An aspartate in a loop of the target, a DUF2442 domain-containing protein from Bifidobacterium, marked the spot where CDR1 and CDR2 of a nanobody binder met. All complexes described here were modelled, and the binding outcomes are predictions from them, not measurements.

Target sequence: MSFLDYLCDVTEVVPLDGYKLRVVCSDGARGVFDMSKYLDEGDFRALRNQSVFRGVRLVAGAPTWPNGMDIAPERVRSDMIVD

Starting nanobody, numbered sequentially rather than by an antibody scheme: QVQLQESGGGLVQPGSSLRLSCAASGFTFHHHAMHWVRQAPGKGPEWVSIILSEGGRTNYATSVKGRFSISRDNPSKTLYLQMNSLRPEDSAVYYCARGGGVRTEDGNINPPFAYRGQGTQVTVSS

That aspartate, Asp70, formed hydrogen bonds with binder His31, Ala33 and Ser53. CDR1 also engaged target Asp43, while CDR2 reached the charges of target Asp9, Glu74 and Arg75.

The first candidate was Thr28Arg/Leu52Arg. Binder Thr28 in CDR1 had hydrogen-bonded to target Asp43, and Leu52 in CDR2 had rested against target Asp70. With both arginines engineered in, the target was predicted to find the binder a looser partner. No reliable pose emerged; the long side chains may have crowded the site, but neither could be singled out.

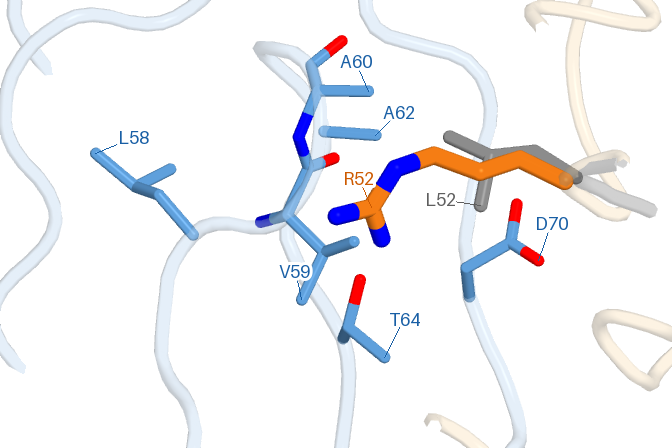
Leu52Arg laid onto the earlier pose, with the old side chain gray, the new one orange, and target residues including Val59, Ala60 and Asp70 blue. The close-ups each come from a single predicted structure, whose polar contacts are dashed; a bond that most other predictions lack is treated as absent in the text.

Pro112Glu replaced a CDR3 proline that had no lasting contact with the target. Compared with the running best, still the starting design, it produced tighter predicted binding and was carried forward. The glutamate found no regular partner either, so contacts did not explain the gain.

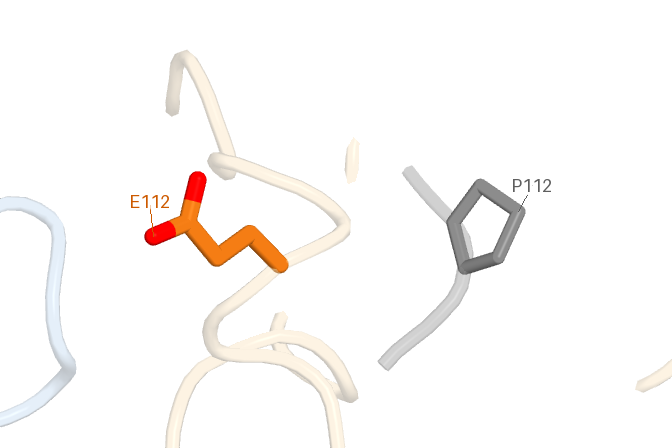
Pro112Glu, with the old binder laid onto the new pose and no target residue near enough to draw.

His31Phe/Ser53Thr altered CDR1 and CDR2. Binder His31 had nestled among target Glu41, Gly42, Phe44 and Met69 and bonded to the backbones of Asp43 and Asp70, while binder Ser53 hydrogen-bonded to Asp70. Carrying both substitutions, the binder was greatly impaired in predicted binding and could not be placed reliably. Phenylalanine lacks histidine's ring nitrogens and threonine adds a methyl group, so either could have disturbed the hydrogen bonding.

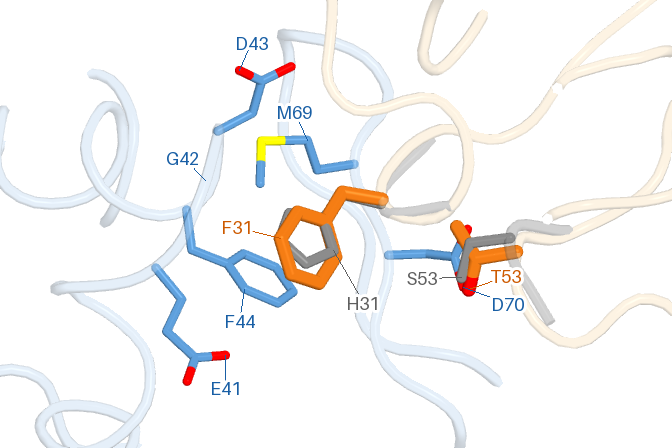
His31Phe/Ser53Thr laid onto the earlier pose, near target Phe44, Met69 and Asp70.

Thr28His/Ser53Asn removed the binder hydroxyls facing target Asp43 and Asp70. What this variant did to computed binding was reduce it sharply. Its pose was unresolved, perhaps because larger polar groups could not fit where small hydroxyls had met the aspartates.

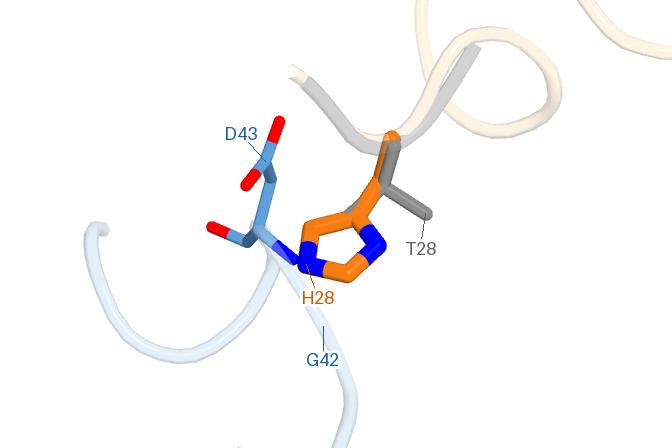
Thr28His laid onto the earlier pose, beside target Gly42 and Asp43.

Glu54Asp/Arg57Pro changed the charged residues of CDR2. Binder Glu54 had touched target Ala72 and paired with Arg75. Binder Arg57 had formed salt bridges with target Asp9 and Glu74, bonded to the backbones of Cys8 and Ala60, and leaned on Pro73. For this variant, predicted binding strength shrank greatly, and no dependable pose remained. Proline cannot form salt bridges and may also have distorted the backbone.

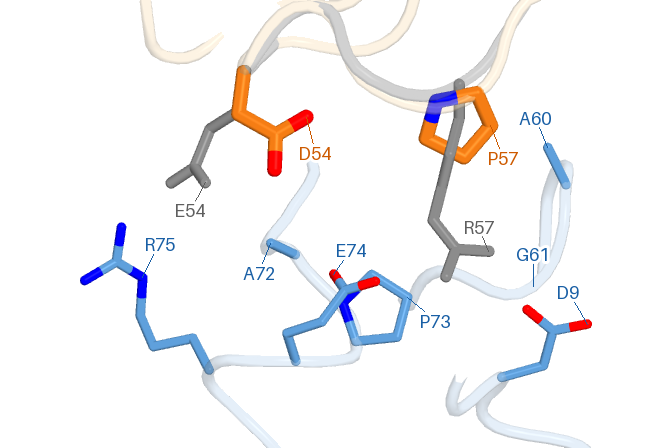
Glu54Asp/Arg57Pro laid onto the earlier pose, near target Asp9, Glu74 and Arg75.

Glu54Asn/Arg103Gln neutralized the partner of target Arg75 and a CDR3 arginine that had grazed target Val59. The model said the interface stayed about as strong, and the pair was not kept. Asn54 lost the salt bridge and only brushed target Ala72, but Gln103 bonded to the backbone of target Ala60. Binder His32 and Val102 also gained contact with target Gly68 and the target's own Arg57, respectively. Gains and losses may have cancelled.

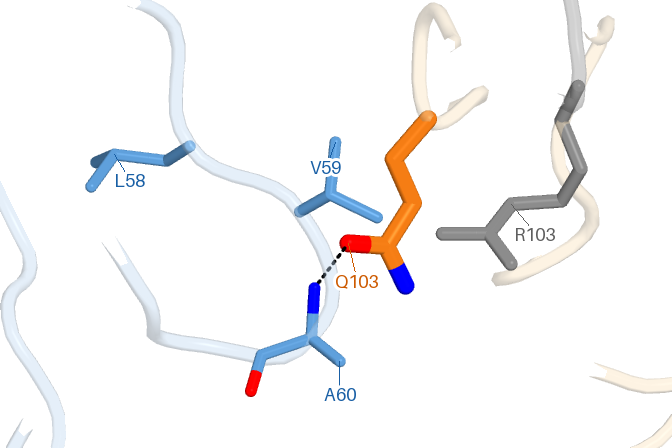
Arg103Gln near target Leu58, Val59 and Ala60, with the old binder laid onto the new pose.

His31Tyr changed only the histidine lying against target Phe44 and Met69. With tyrosine built in, the target was expected to find the binder a far looser partner. No convincing pose was found, suggesting that a larger ring did not suit this niche even with a polar tip.

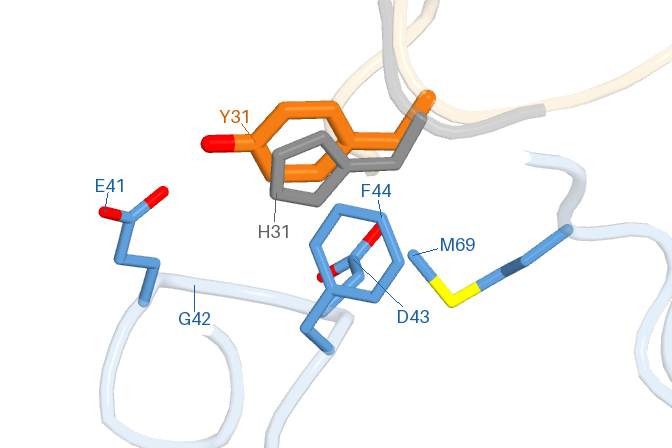
His31Tyr among target Glu41, Gly42, Asp43, Phe44 and Met69.

His31Lys put a flexible positive side chain in the same place, near target Glu41 and Asp43. Compared with the running best, it produced much looser predicted binding and no settled pose. The nearby acids apparently could not compensate for losing histidine's shape and hydrogen-bond geometry.

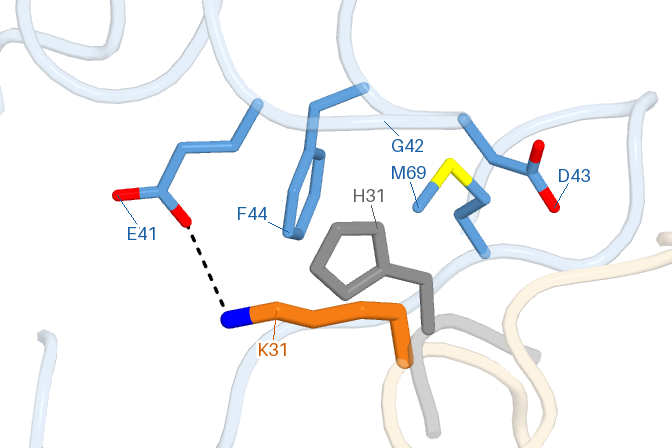
His31Lys beside target Glu41, Asp43, Phe44 and Met69.

Arg57Lys/Asn108Ile exchanged the binder arginine bridging target Asp9 and Glu74, along with a CDR3 asparagine that had no regular contact. Carrying these, the binder was essentially unchanged in predicted binding, and the running best stood. Lys57 kept the salt bridges and the contacts with target Cys8 and Pro73, losing the bond to Ala60; Ile108 stayed unengaged. A long positive side chain seemed to supply most of what position 57 needed.

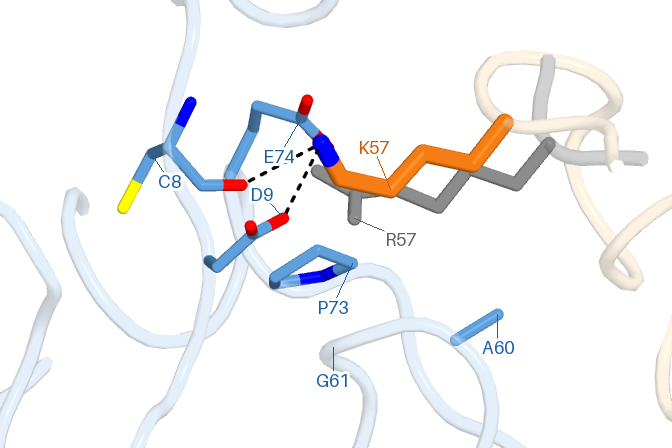
Arg57Lys with target Cys8, Asp9, Ala60, Pro73 and Glu74.

His31Phe/Ser53Asp replaced the histidine beside target Phe44 and the serine bonded to target Asp70. Its effect on modelled binding was a steep reduction, with no trustworthy pose. An acid facing Asp70 would probably be repelled, although the phenylalanine could also have caused the loss.

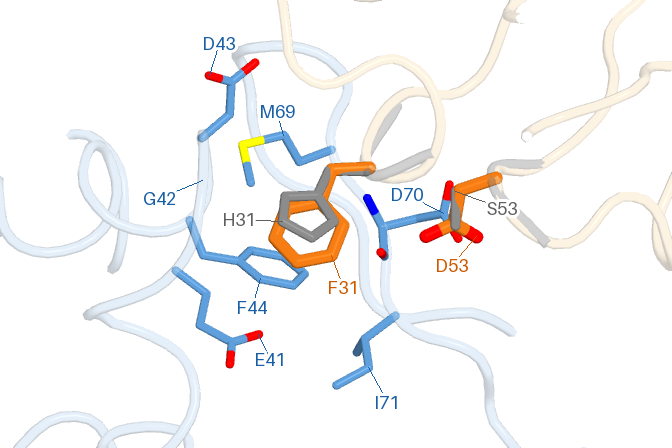
His31Phe/Ser53Asp laid onto the earlier pose, near target Phe44, Met69, Asp70 and Ile71.

Ser53Gly/Glu54Asp shortened the neighbouring CDR2 residues that held target Asp70 and Arg75. For this variant, computed binding strength fell a long way, and the binder's placement became uncertain. Glycine removed the hydroxyl and may have loosened the loop, while aspartate had less reach.

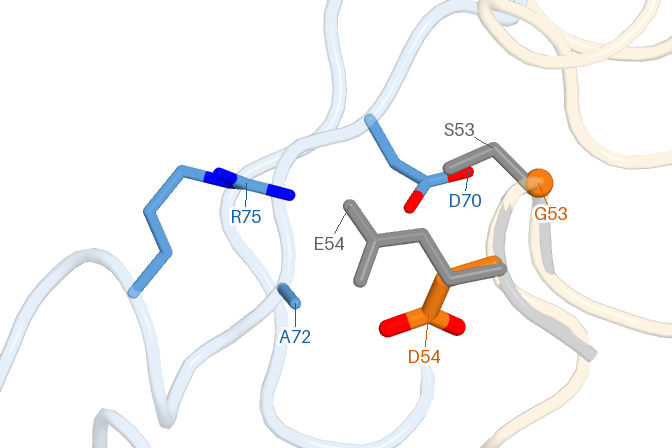
Ser53Gly/Glu54Asp laid onto the earlier pose, with target Asp70, Ala72 and Arg75.

Arg57His replaced only the binder's link to target Asp9 and Glu74. The model said this greatly weakened the interface and offered no reliable pose. Shorter than lysine or arginine and mostly uncharged, histidine probably could not span those acids.

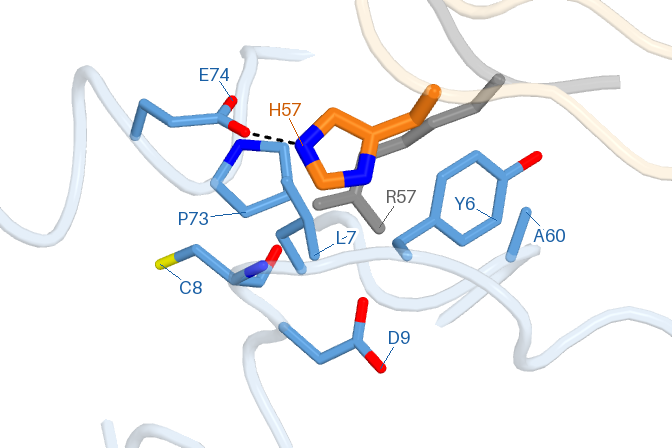
Arg57His near target Tyr6, Asp9, Pro73 and Glu74.

Glu54Asp, on its own, shortened the side chain that reached target Ala72 and Arg75. With it engineered in, the binder was predicted to be a looser partner. Asp54 lost the salt bridge and sat near the like charge of target Glu74. Since the tolerated asparagine candidate had also lost that bridge, repulsion may have made the difference, though that candidate carried a second substitution.

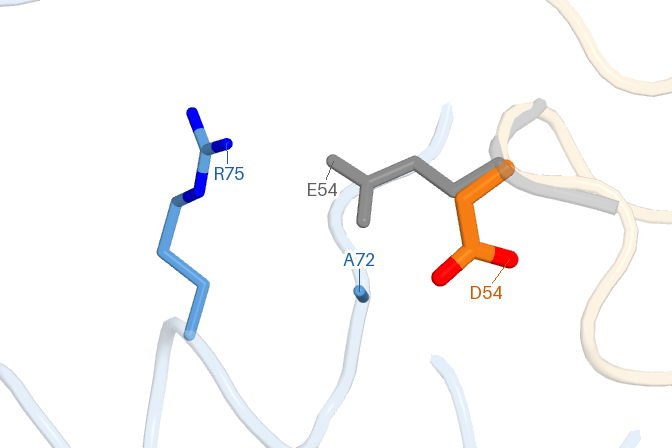
Glu54Asp beside target Ala72 and Arg75.

Thr28Arg, also alone, replaced the threonine that lay against target Gly42 and hydrogen-bonded to Asp43. Against the running best, it gave far looser computed binding and no credible pose. A close fit to Asp43 seemed to matter more than an opposite charge.

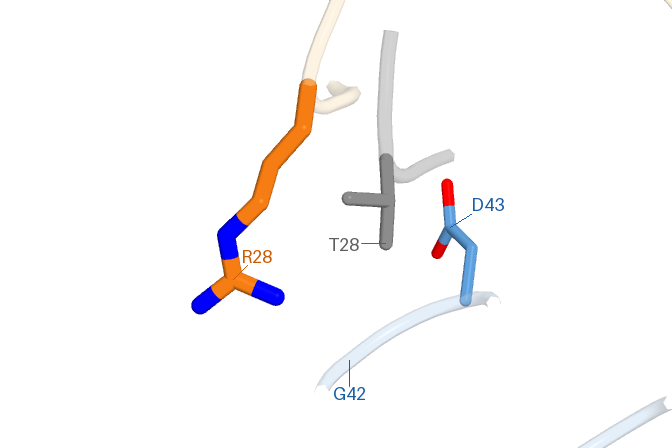
Thr28Arg beside target Gly42 and Asp43.

His31Phe/Glu54Asp changed the binder residues facing target Met69 and Arg75. Carrying both, the binder was severely impaired in predicted binding, and its position was unresolved. The loss exceeded that of Glu54Asp alone, suggesting that phenylalanine added a penalty.

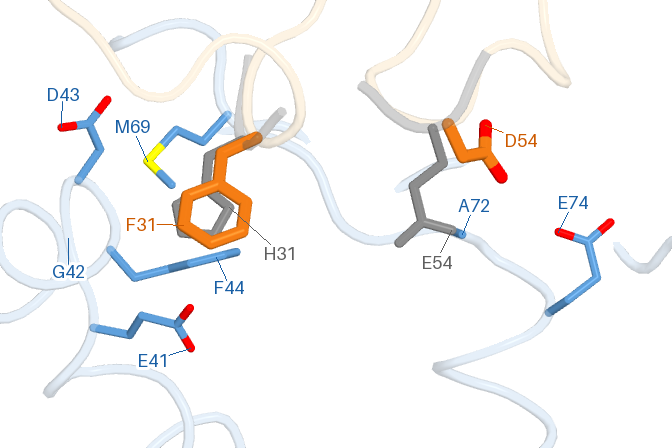
His31Phe/Glu54Asp with target Phe44, Met69, Ala72 and Glu74.

His32Tyr/Ala114Asp replaced a CDR1 histidine that bonded to target Asp43 and touched Met69, plus a CDR3 alanine without lasting contact. What this variant did to predicted binding was improve it, and it became the running best. Tyr32 kept the hydrogen bond and lay against target Asp43, Gly68 and Met69, while Asp114 found no partner. Broader packing was a plausible cause, but the substitutions were not tested apart.

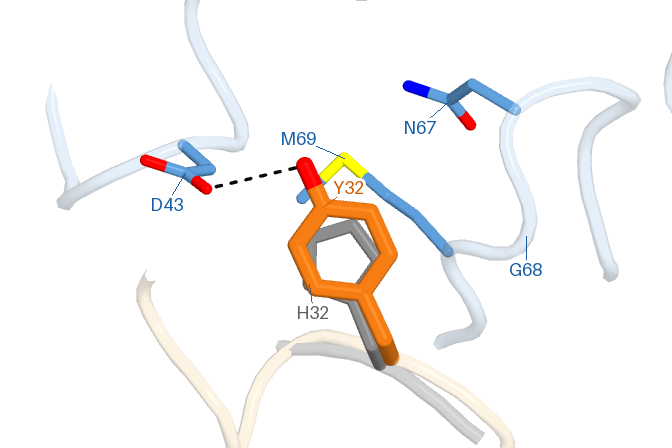
His32Tyr with target Asp43, Asn67, Gly68 and Met69.

Gly100Ile added a branched side chain where CDR3 had just skimmed target Pro66. For this variant, predicted binding strength shrank sharply. Ile100 pressed against target Thr64, Trp65, Pro66 and Gly68, but binder Leu52 lost its contact with target Val59. The added bulk may have levered the binder out of position.

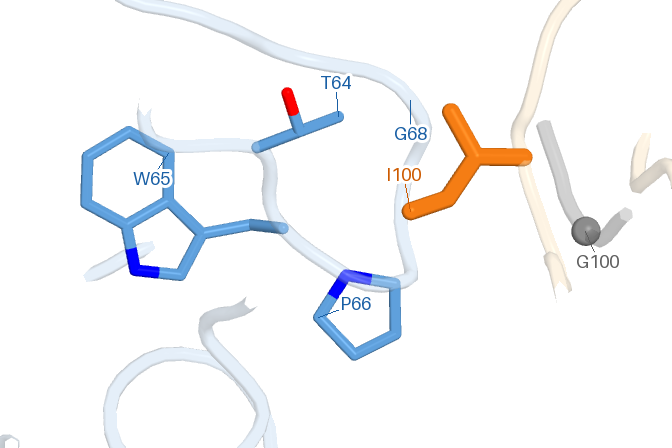
Gly100Ile against target Thr64, Trp65, Pro66 and Gly68.

Arg103Leu/Glu105Leu removed two CDR3 charges. Binder Arg103 had grazed target Arg57, and binder Glu105 had no regular contact. The model said the pair strengthened the interface, and both were kept. Leu103 only brushed target Arg57 and Leu58, and Leu105 stayed unengaged, so the contacts left the gain unexplained.

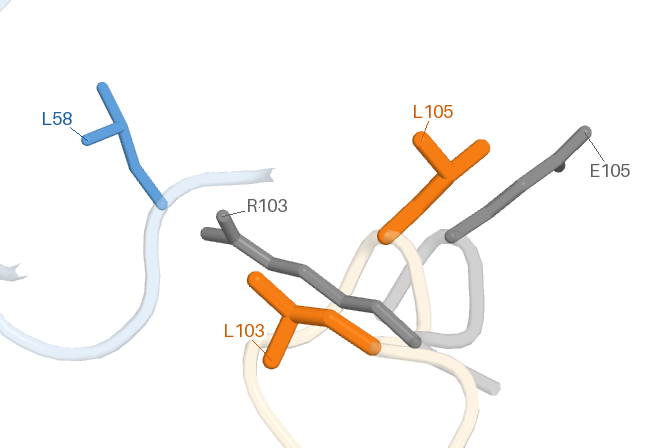
Arg103Leu/Glu105Leu with target Leu58.

Arg57Trp/Leu103Trp replaced the binder arginine paired with target Asp9 and Glu74, by now also touching Tyr6, and the leucine near target Leu58. With both tryptophans, the target was predicted to find the binder a much looser partner. No firm pose emerged. Losing the positive charge was a likely cause, as with proline and histidine, although bulk at either position could have contributed.

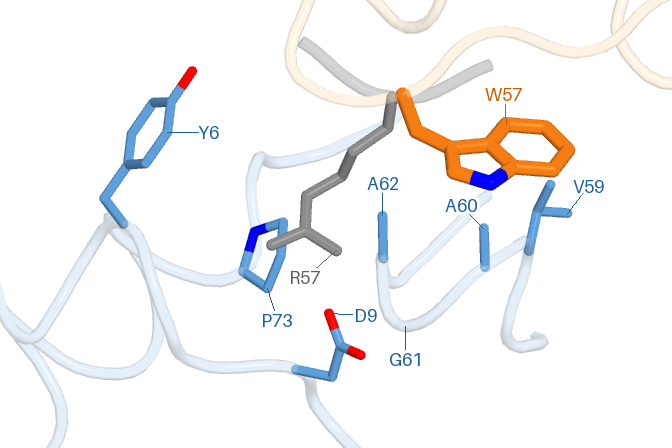
Arg57Trp near target Tyr6, Asp9, Ala60 and Pro73.

The best design overall was His32Tyr/Arg103Leu/Glu105Leu/Pro112Glu/Ala114Asp. Its predicted binding was far better than that of the start, and its interface was modelled with moderate confidence.

Final sequence: QVQLQESGGGLVQPGSSLRLSCAASGFTFHHYAMHWVRQAPGKGPEWVSIILSEGGRTNYATSVKGRFSISRDNPSKTLYLQMNSLRPEDSAVYYCARGGGVLTLDGNINPEFDYRGQGTQVTVSS

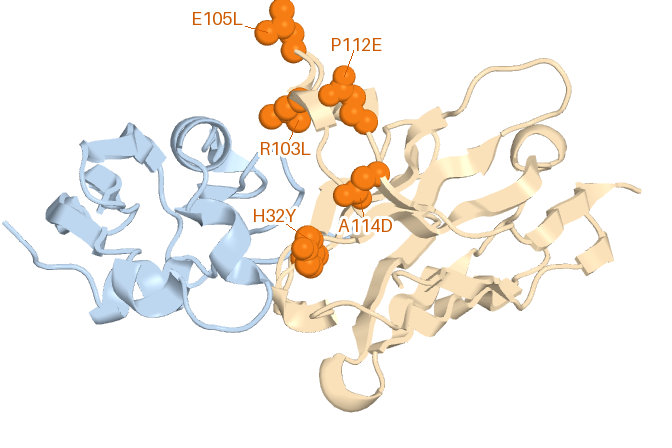
The whole final complex, with the target pale blue, the binder pale orange and the side chains that differ from the start as orange spheres.

The predictions favored an interface carried by CDR1 and CDR2. In CDR1, that meant a small hydroxyl at Thr28 for target Asp43, histidine at 31 beside target Phe44 and Met69, and a hydrogen-bonding ring at 32, with the Ala33 backbone meeting target Gly68 and Asp70. In CDR2, it meant a long positive side chain at 57 for target Asp9 and Glu74, and glutamate over aspartate at 54 for target Arg75. Leu52 and Ser53 seemed worth keeping against target Asp70, though neither was changed alone. The favored CDR3 substitutions made little or no contact and gave no clear chemical rule. The predictions argued against bulk at binder positions 28 and 100, replacing His31, a short acid near target Glu74, and losing the positive charge at binder position 57.